Biochemist: A tyrosine stands out at this site, on a target loop just after two prolines and a glutamate. The target is a DUF5640 domain-containing protein from Dyadobacter, and the binder is a nanobody.

Target sequence: MKVKYLLTMILALTIFAVAAKDLKTANDLIGTWKYTVSNVPPEYETGVMTFEEKDNKTTGYLGQQERMEMKELTVDQGKVTFKLDFQGGILTVTMTQDGDKLSGTIVSQDGEFPITAVKEPAK

Starting nanobody: EVQLLESGGGEVQPGGSLRLSCAASGFSVSTNAMSWYRQAPGKQREWVSVIYSDGGTSYAESVKGRFTISRDNAKNTLYLQMSSLRAEDTAVYYCAKMVIFRFFPIPAYWGQGTLVTVKP

The predicted pose of the binder on its target:
Amino acid sequence: MKVKYLLTMILALTIFAVAAKDLKTANDLIGTWKYTVSNVPPEYETGVMTFEEKDNKTTGYLGQQERMEMKELTVDQGKVTFKLDFQGGILTVTMTQDGDKLSGTIVSQDGEFPITAVKEPAK
Amino acid sequence: EVQLLESGGGEVQPGGSLRLSCAASGFSVSTNAMSWYRQAPGKQREWVSVIYSDGGTSYAESVKGRFTISRDNAKNTLYLQMSSLRAEDTAVYYCAKMVIFRFFPIPAYWGQGTLVTVKP
């Protein structure tokens, strides 16, 4: 019985698709996103995050009027990862982009929270 | 060392009442956001209520008007007064010390939980 998975061929095709998806994802990621966090007090259920291009790099922010810059932001194959520093620890946010939607988790030393986001229309 | 110890769980009839307690040590409940969470059999842990350091409170929609969160700062103890209990309130109830960093609340420390059973 032959294994149905051709891992070597999938890896080669993934490398080419990764390059194309990274360019498209970076372009589609730029803008304002409304995020939702489940299972938290209602005053923290929603918020805004913004991705901008700065010096040929994607830079990310949380909030609107007083924005907090995302640390160690990486965008790779539709995977968006960043860190937030705060007193007493580090949060790691990992999300997967599918078009105008992001979904993923917020990870701390004490647990994980689901997070989703929907891209706001461009002004 | 942060420690949280829940008590007050038990069996009650539908429509009954219970008061849960959470004795805290290693920090002051008066200067921290404190929450109750619950976990029903086979379900994920869900948020129930929060009391903030300034005394403001919020509740999950499913418990509004039936549950009241409070604290006694002198005893360093968090409470949940539960009334009009229903079968769907059956769960292990946990208190949590919250860390709220501008945009994300984080339940950073948990107690061991206390079981509440509302008979069908």
């Amino acid at each position: 019985m032959k294994v149905k998975y051709l891992l070597t061929m999938i890896l080669a095709l993934t490398i080419f698709a990764v390059a194309a998806k990274d360019l498209k994802t970076a372009n589609d990621l730029i803008g304002t996103w409304k995020y939702t966090v489940s299972n938290v007090p209602p005053e923290y259920e929603t918020g805004v995050m913004t991705f901008e291009e700065k010096d040929n790099k994607t830079t990310g922010y949380l909030g609107q009027q007083e924005r907090m810059e995302m640390k160690e932001l990486t965008v790779d194959q539709g995977k968006v990862t960043f860190k937030l520093d705060f007193q007493g620890g580090i949060l790691t946010v990992t999300m997967t982009q599918d078009g105008d939607k992001l979904s993923g988790t917020i990870v701390s030393q004490d647990g994980e929270f689901p997070i989703t986001a929907v891209k706001e229309p461009a002004k | 060392e942060v420690q949280l110890l829940e008590s007050g769980g038990g069996e009650v009839q539908p429509g009954g009442s219970l008061r849960l307690s959470c004795a805290a040590s290693g920090f002051s409940v008066s200067t921290n956001a404190m929450s109750w969470y619950r976990q029903a059999p086979g379900k994920q842990r869900e948020w129930v209520s929060v009391i903030y350091s300034d005394g403001g409170t919020s509740y999950a929609e499913s418990v509004k008007g039936r549950f009241t969160i409070s604290r006694d700062n002198a005893k360093n103890t968090l409470y949940l007064q539960m009334s009009s209990l229903r079968a769907e309130d059956t769960a292990v109830y946990y208190c949590a010390k919250m860390v709220i960093f501008r945009f994300f609340p984080i339940p950073a420390y948990w107690g061991q939980g206390t079981l509440v059973t509302v008979k069908p």

How do they meet?

Structural biologist: Numbering each chain sequentially, without an antibody scheme, that is target Tyr44. The nanobody's framework and CDR2 meet its loop, while CDR3 reaches across to hydrophobic strands. Every structure here is computed, and every effect on binding is a judgment drawn from the predicted interface, with nothing measured. We compare each mutant with the reference, the best design so far.

Biochemist: Does swapping binder phenylalanine 104 to asparagine raise, lower or preserve binding?

Structural biologist: It lowers predicted binding sharply. In CDR3, Phe104 nestles among target Tyr35, Val37, Leu62, Leu84, Leu91 and Ile106, whereas the mutant has no reliable placement. A small polar amide is probably a poor match for that greasy pocket.

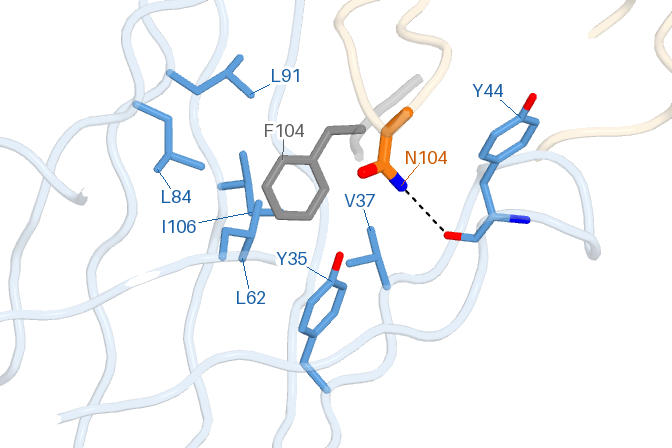
Binder phenylalanine 104 to asparagine, with the old side chain gray, the new one orange, and target residues including Tyr35, Leu62 and Leu84 blue. Throughout, dashed lines are the polar contacts of just the one model drawn; the text goes by what most predictions agree on, which may be fewer bonds.

Biochemist: Which way does binder tyrosine 52 to leucine shift affinity?

Structural biologist: Far downward, in the prediction. Tyr52 in CDR2 lies against target Glu43 and Tyr44 and hydrogen-bonds to the glutamate. Leucine has neither ring nor hydroxyl, which may be why no convincing complex emerges.

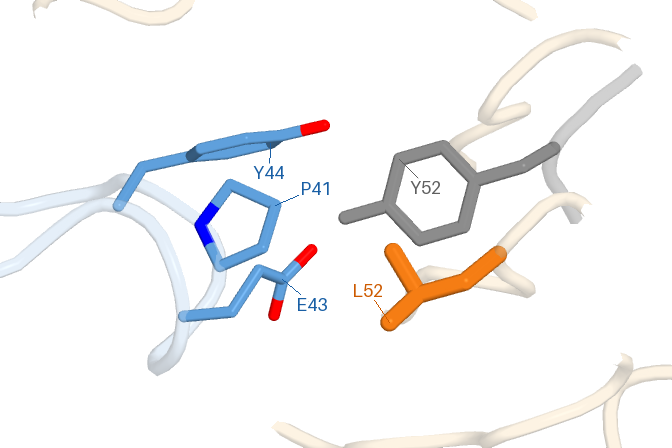
Binder tyrosine 52 to leucine, beside target Pro41, Glu43 and Tyr44.

Biochemist: How does tyrosine 52 to tryptophan affect the favourability of binding?

Structural biologist: Predicted favourability goes down, though less than with leucine. The docking is again uncertain, so an aromatic ring alone seems insufficient. Tyrosine's size and hydroxyl may both suit target Glu43, and Tyr52 stays.

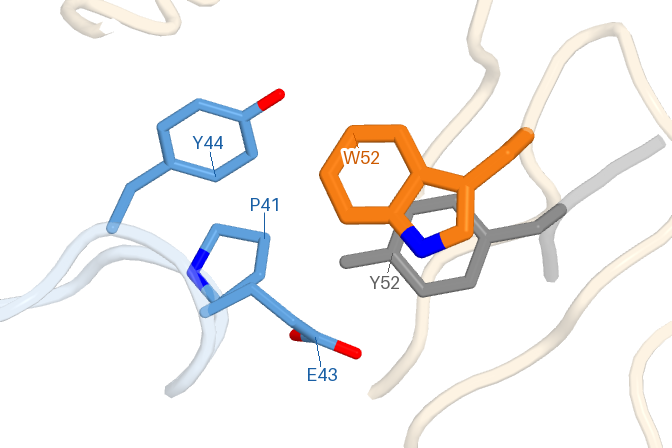
Binder tyrosine 52 to tryptophan, beside target Pro41, Glu43 and Tyr44.

Biochemist: How would alanine 108 to serine, in CDR3, change engagement?

Structural biologist: It strengthens modelled engagement, and this mutant becomes the reference. Either residue only grazes target Asp110, so the local contact doesn't explain the gain. Elsewhere, binder Phe101 picks up target Leu91 and binder Ile106 picks up target Phe113, suggesting the loop settles differently.

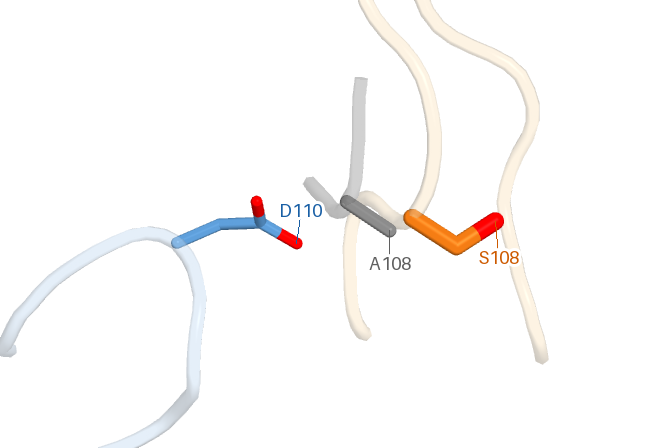
Binder alanine 108 to serine, near target Asp110.

Biochemist: Does binder valine 99 to lysine hurt or help?

Structural biologist: It helps predicted binding greatly and is carried forward. Valine at this CDR3 position rests on target Phe86, whereas lysine forms a salt bridge with target Asp110. That charge pairing probably outweighs binder Phe101 losing its contact with Phe86.

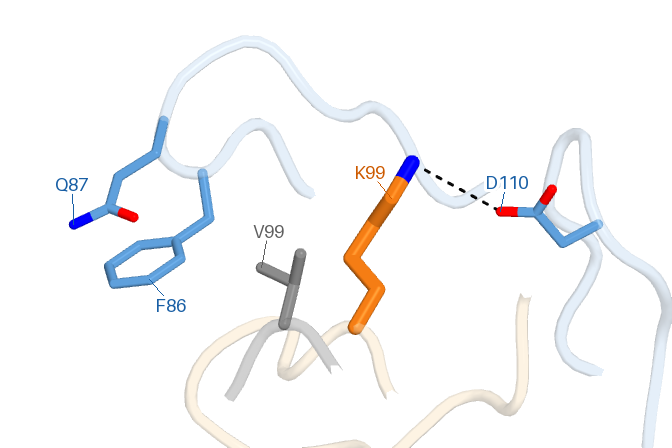
Binder valine 99 to lysine, with target Phe86, Gln87 and Asp110.

Biochemist: Does the mutant with binder arginine 102 to histidine lose affinity?

Structural biologist: Yes, it is predicted to, so arginine stays. Arg102 in CDR3 makes a salt bridge with target Glu66 and a hydrogen bond to its backbone. Histidine keeps the contacts with target Met68 and Phe86 but lets go of Glu66, plausibly because it is shorter and mostly uncharged.

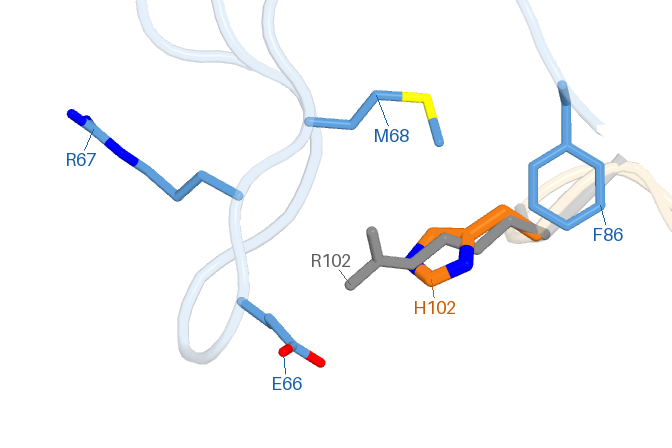
Binder arginine 102 to histidine, with target Glu66, Met68 and Phe86.

Biochemist: Is binding raised, lowered or preserved by valine 50 to tryptophan in CDR2?

Structural biologist: Computed binding is much lower. Both residues touch target Pro41, but in the mutant binder Pro105 leaves that proline, while target Glu43 loses its packing with binder Tyr52 and its hydrogen bond from Ser58. The bulky indole probably displaces its neighbours, and a new bond from binder Tyr37 to target Asn39 doesn't compensate.

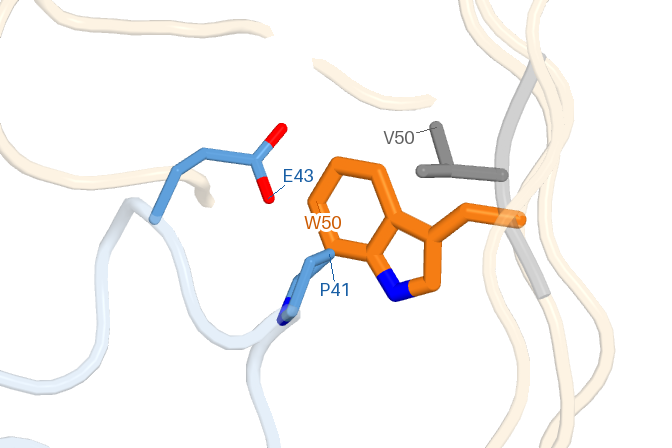
Binder valine 50 to tryptophan, beside target Pro41 and Glu43.

Biochemist: Where does affinity move with binder tyrosine 59 to tryptophan, lysine 99 to tyrosine and serine 108 to arginine together?

Structural biologist: Downward, by prediction. Position 59 in CDR2 hardly reaches target Pro42 either way. Tyr99 gives up the salt bridge to target Asp110 for contact with Phe86 and a bond to the Gln87 backbone. Arg108 takes over that bridge and bonds to the target's Gly88 backbone. The charge may work better from position 99, but these swaps aren't separated.

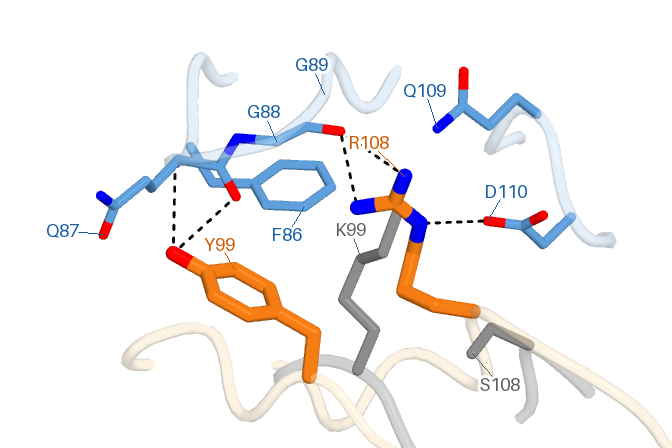
Binder serine 108 to arginine and lysine 99 to tyrosine, with target Phe86, Gln87, Gly88 and Asp110.

Biochemist: How favourable is binding with binder tyrosine 52 to isoleucine, tyrosine 59 to tryptophan and arginine 102 to lysine?

Structural biologist: Far less favourable, as computed, with no trustworthy arrangement of the complex. The swaps replace side chains that bond to target Glu43 and Glu66. Losing Tyr52 could be enough, given the single swaps there, but the blame can't be apportioned.

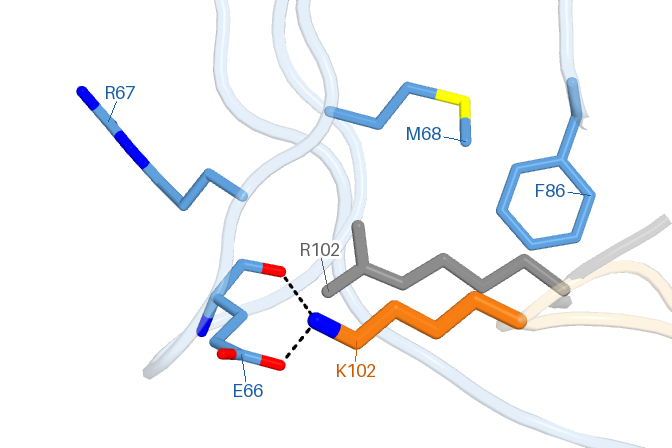
Binder arginine 102 to lysine, with target Glu66, Met68 and Phe86.

Biochemist: What does proline 105 to isoleucine, in CDR3, do to engagement?

Structural biologist: It strengthens predicted engagement and joins the reference. Isoleucine covers the same target residues as proline: Val40, Pro41 and Tyr44. Binder Tyr37 now bonds to the backbone of target Asn39, and binder Phe103 gains a backbone hydrogen bond with target Tyr35. Removing proline's constraint may let the loop seat better while keeping a hydrophobic contact.

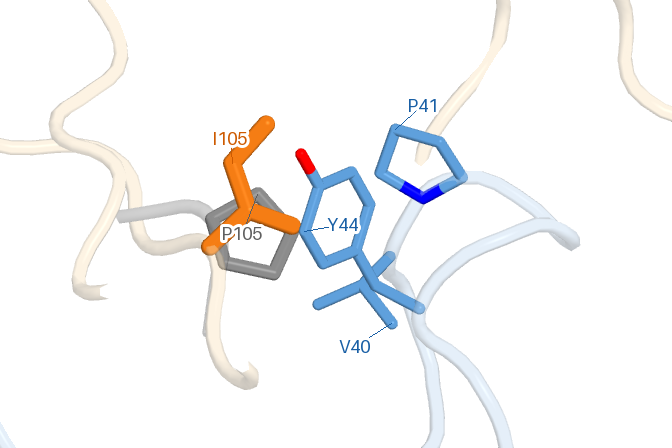
Binder proline 105 to isoleucine, against target Val40, Pro41 and Tyr44.

Biochemist: Does binder phenylalanine 101 to tyrosine raise, lower or preserve binding?

Structural biologist: It roughly preserves modelled binding, so the reference stands. Phe101 in CDR3 touches target Phe86, Gly89, Ile90 and Leu91. Tyrosine retains only Gly89 and Leu91, which suggests the other contacts contribute little.

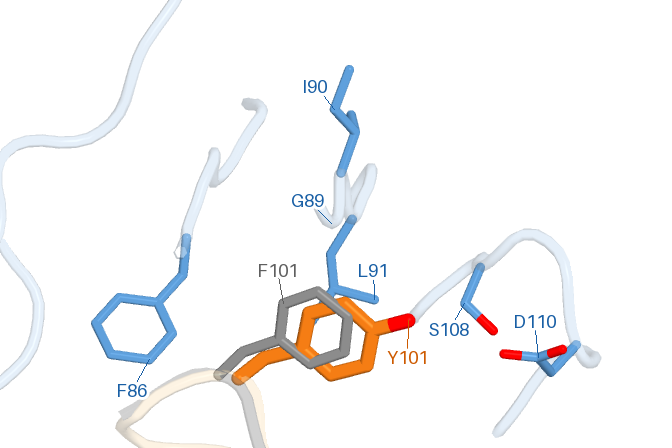
Binder phenylalanine 101 to tyrosine, with target Phe86, Gly89, Ile90 and Leu91.

Biochemist: Which direction does affinity take with binder valine 50 to threonine, serine 58 to asparagine and phenylalanine 103 to leucine?

Structural biologist: It is expected to drop steeply, and the mutant can't be placed with confidence. In the reference, Val50 meets target Pro41, Ser58 bonds to target Glu43, and Phe103 covers target Leu62, Gly63 and Met68. Added polarity, altered bonding geometry or the missing ring could each contribute.

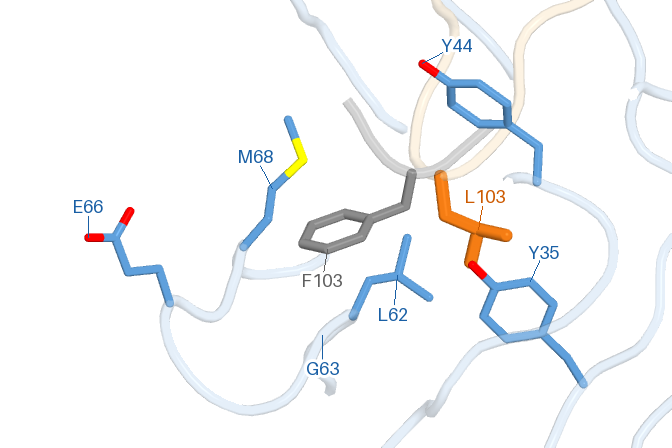
Binder phenylalanine 103 to leucine, laid onto the earlier design's pose, with target Tyr35, Leu62, Gly63 and Met68.

Biochemist: How is favourability affected by isoleucine 100 to threonine, phenylalanine 101 to glutamate and arginine 102 to phenylalanine, all in CDR3?

Structural biologist: It goes down a long way in the prediction. Thr100 still meets target Tyr44, but Glu101 puts a charge against hydrophobic target Phe86 and Leu91. Phe102 loses arginine's hold on target Glu66, and binder Phe103 loses its backbone bond with target Tyr35. Both the misplaced charge and the missing bonds are plausible causes.

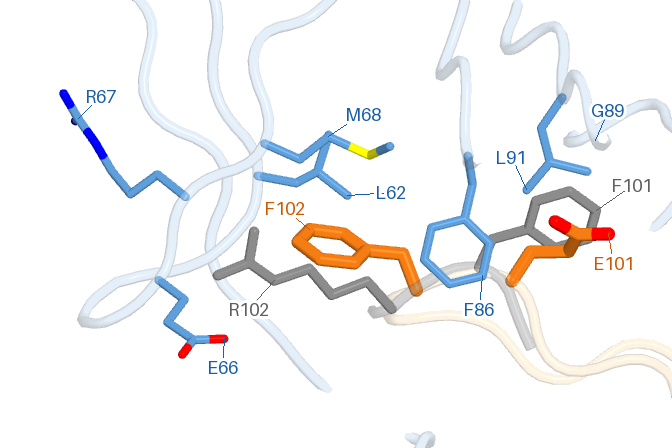
Binder arginine 102 to phenylalanine and phenylalanine 101 to glutamate, with target Glu66, Met68, Phe86 and Leu91.

Biochemist: How would binder isoleucine 100 to valine, phenylalanine 101 to glycine and phenylalanine 104 to leucine change engagement?

Structural biologist: They leave computed engagement about unchanged and aren't kept. Leu104 touches target Tyr35, Phe86 and Ile106, filling less of the pocket, and Gly101 makes scant contact. Meanwhile Val100 gains a backbone bond with target Gln87, and binder Lys99 settles against Phe86 and Gln87. Those gains may offset the lost rings.

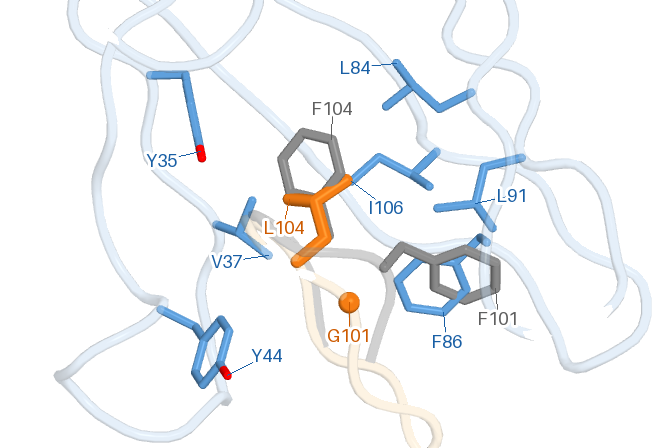
Binder phenylalanine 104 to leucine and phenylalanine 101 to glycine, with target Tyr35, Phe86, Leu91 and Ile106.

Biochemist: Does binder phenylalanine 103 to tryptophan help or hurt?

Structural biologist: It hurts predicted binding. Tryptophan keeps the contacts with target Leu62, Gly63 and Met68 and the backbone bond with Tyr35. However, binder Arg102 loses its packing against target Glu66 and its bond to that backbone, so the larger ring may nudge its neighbour aside.

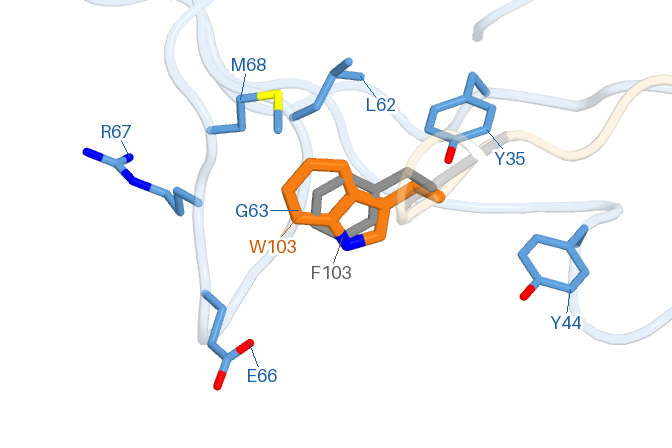
Binder phenylalanine 103 to tryptophan, with target Tyr35, Leu62, Glu66 and Met68.

Biochemist: Is affinity lost with binder serine 58 to glutamine, phenylalanine 101 to glycine and proline 107 to serine?

Structural biologist: No, predicted affinity is about preserved, and the reference stays. Gln58 drops the hydrogen bond to target Glu43, and Ser107 only skims target Phe113, where proline rests. With Gly101 present, binder Lys99 again meets target Phe86 and Gln87, and Ile100 makes a backbone bond with Gln87, perhaps balancing the losses.

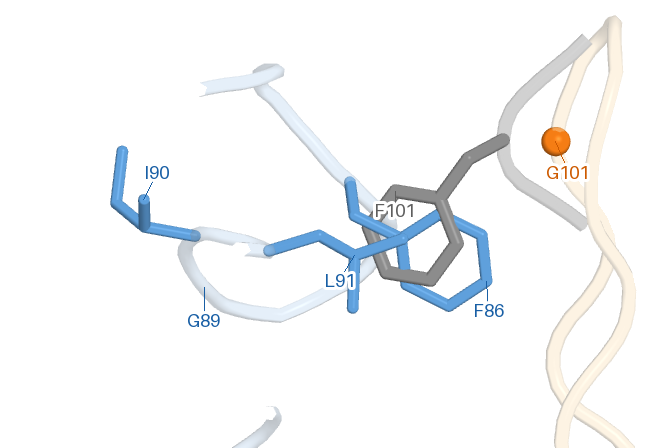
Binder phenylalanine 101 to glycine, with target Phe86, Gly89, Ile90 and Leu91.

Biochemist: Do binder phenylalanine 101 to methionine, phenylalanine 104 to threonine and isoleucine 106 to methionine raise, lower or preserve binding?

Structural biologist: They lower modelled binding severely. Met101 retains target Phe86 and Leu91, and Met106 adds target Leu91 and Ile106 to its Phe113 contact. But Thr104 abandons the hydrophobic pocket and bonds to the backbone of target Tyr44. The vacated pocket is the likeliest cause, in line with the asparagine mutant, though it isn't isolated here.

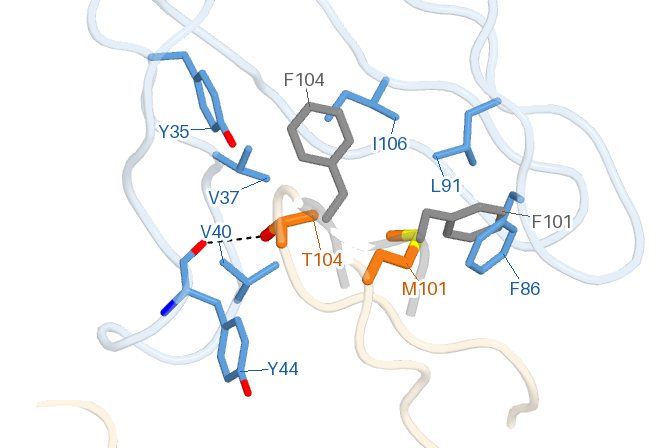
Binder phenylalanine 104 to threonine and phenylalanine 101 to methionine, with target Tyr35, Tyr44, Phe86 and Leu91.

Biochemist: Which way do binder valine 50 to alanine, phenylalanine 101 to glycine and isoleucine 106 to leucine shift affinity?

Structural biologist: Upward, by prediction, and all are kept. Leu106 spans target Phe86, Leu91 and Phe113, where isoleucine meets only Phe113. Ala50 and Gly101 scarcely contact the target, but binder Lys99 and Ile100 engage target Gln87, as in the other Gly101 mutants. Binder Arg102 loses its salt bridge to target Glu66 yet keeps the bond to its backbone. Better seating of CDR3 may explain the gain, though no single swap can be credited.

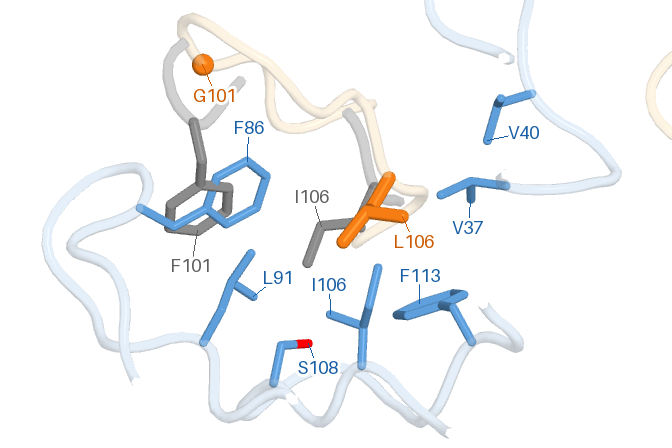
Binder isoleucine 106 to leucine and phenylalanine 101 to glycine, with target Phe86, Leu91 and Phe113.

Biochemist: Which design ranks best overall?

Structural biologist: That one, with a confidently modelled interface and predicted binding far better than the start. It carries Ala50, Lys99, Gly101, Ile105, Leu106 and Ser108.

Its sequence: EVQLLESGGGEVQPGGSLRLSCAASGFSVSTNAMSWYRQAPGKQREWVSAIYSDGGTSYAESVKGRFTISRDNAKNTLYLQMSSLRAEDTAVYYCAKMKIGRFFILPSYWGQGTLVTVKP

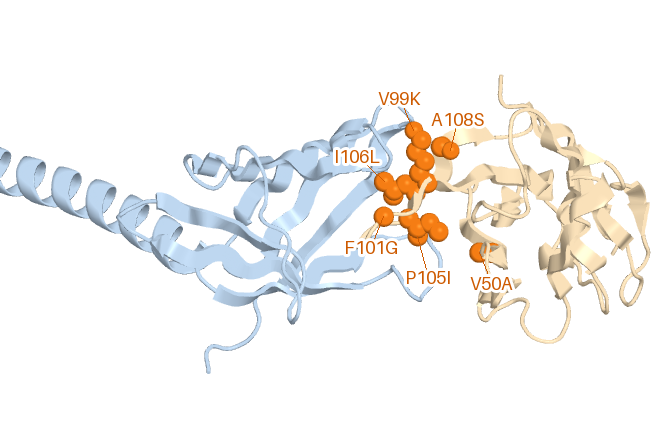
The whole final complex, with the target pale blue, the binder pale orange and side chains that differ from the start as orange spheres.

Biochemist: So what does this target want from a binder?

Structural biologist: The predictions favour a hydrophobic CDR3 core. Binder Phe104 fills the pocket around target Tyr35 and Leu84; leucine is tolerated there alongside other swaps, but mutants with small polar residues fare badly. Phenylalanine beats tryptophan at 103, isoleucine beats proline at 105, and Leu106 appears to suit target Phe86, Leu91 and Phe113. Position 101 needs no ring.

Around that core, they favour long, positively charged side chains, with Lys99 pairing with target Asp110 and Arg102 reaching the backbone of target Glu66, and they prefer serine to alanine at 108. In CDR2, they favour Tyr52 against target Glu43 and Tyr44, and a small nonpolar residue at 50. The things to avoid are replacing that tyrosine, emptying the pocket, and adding bulk at binder positions 50 or 103, where a larger side chain can keep its own contacts while costing its neighbours theirs.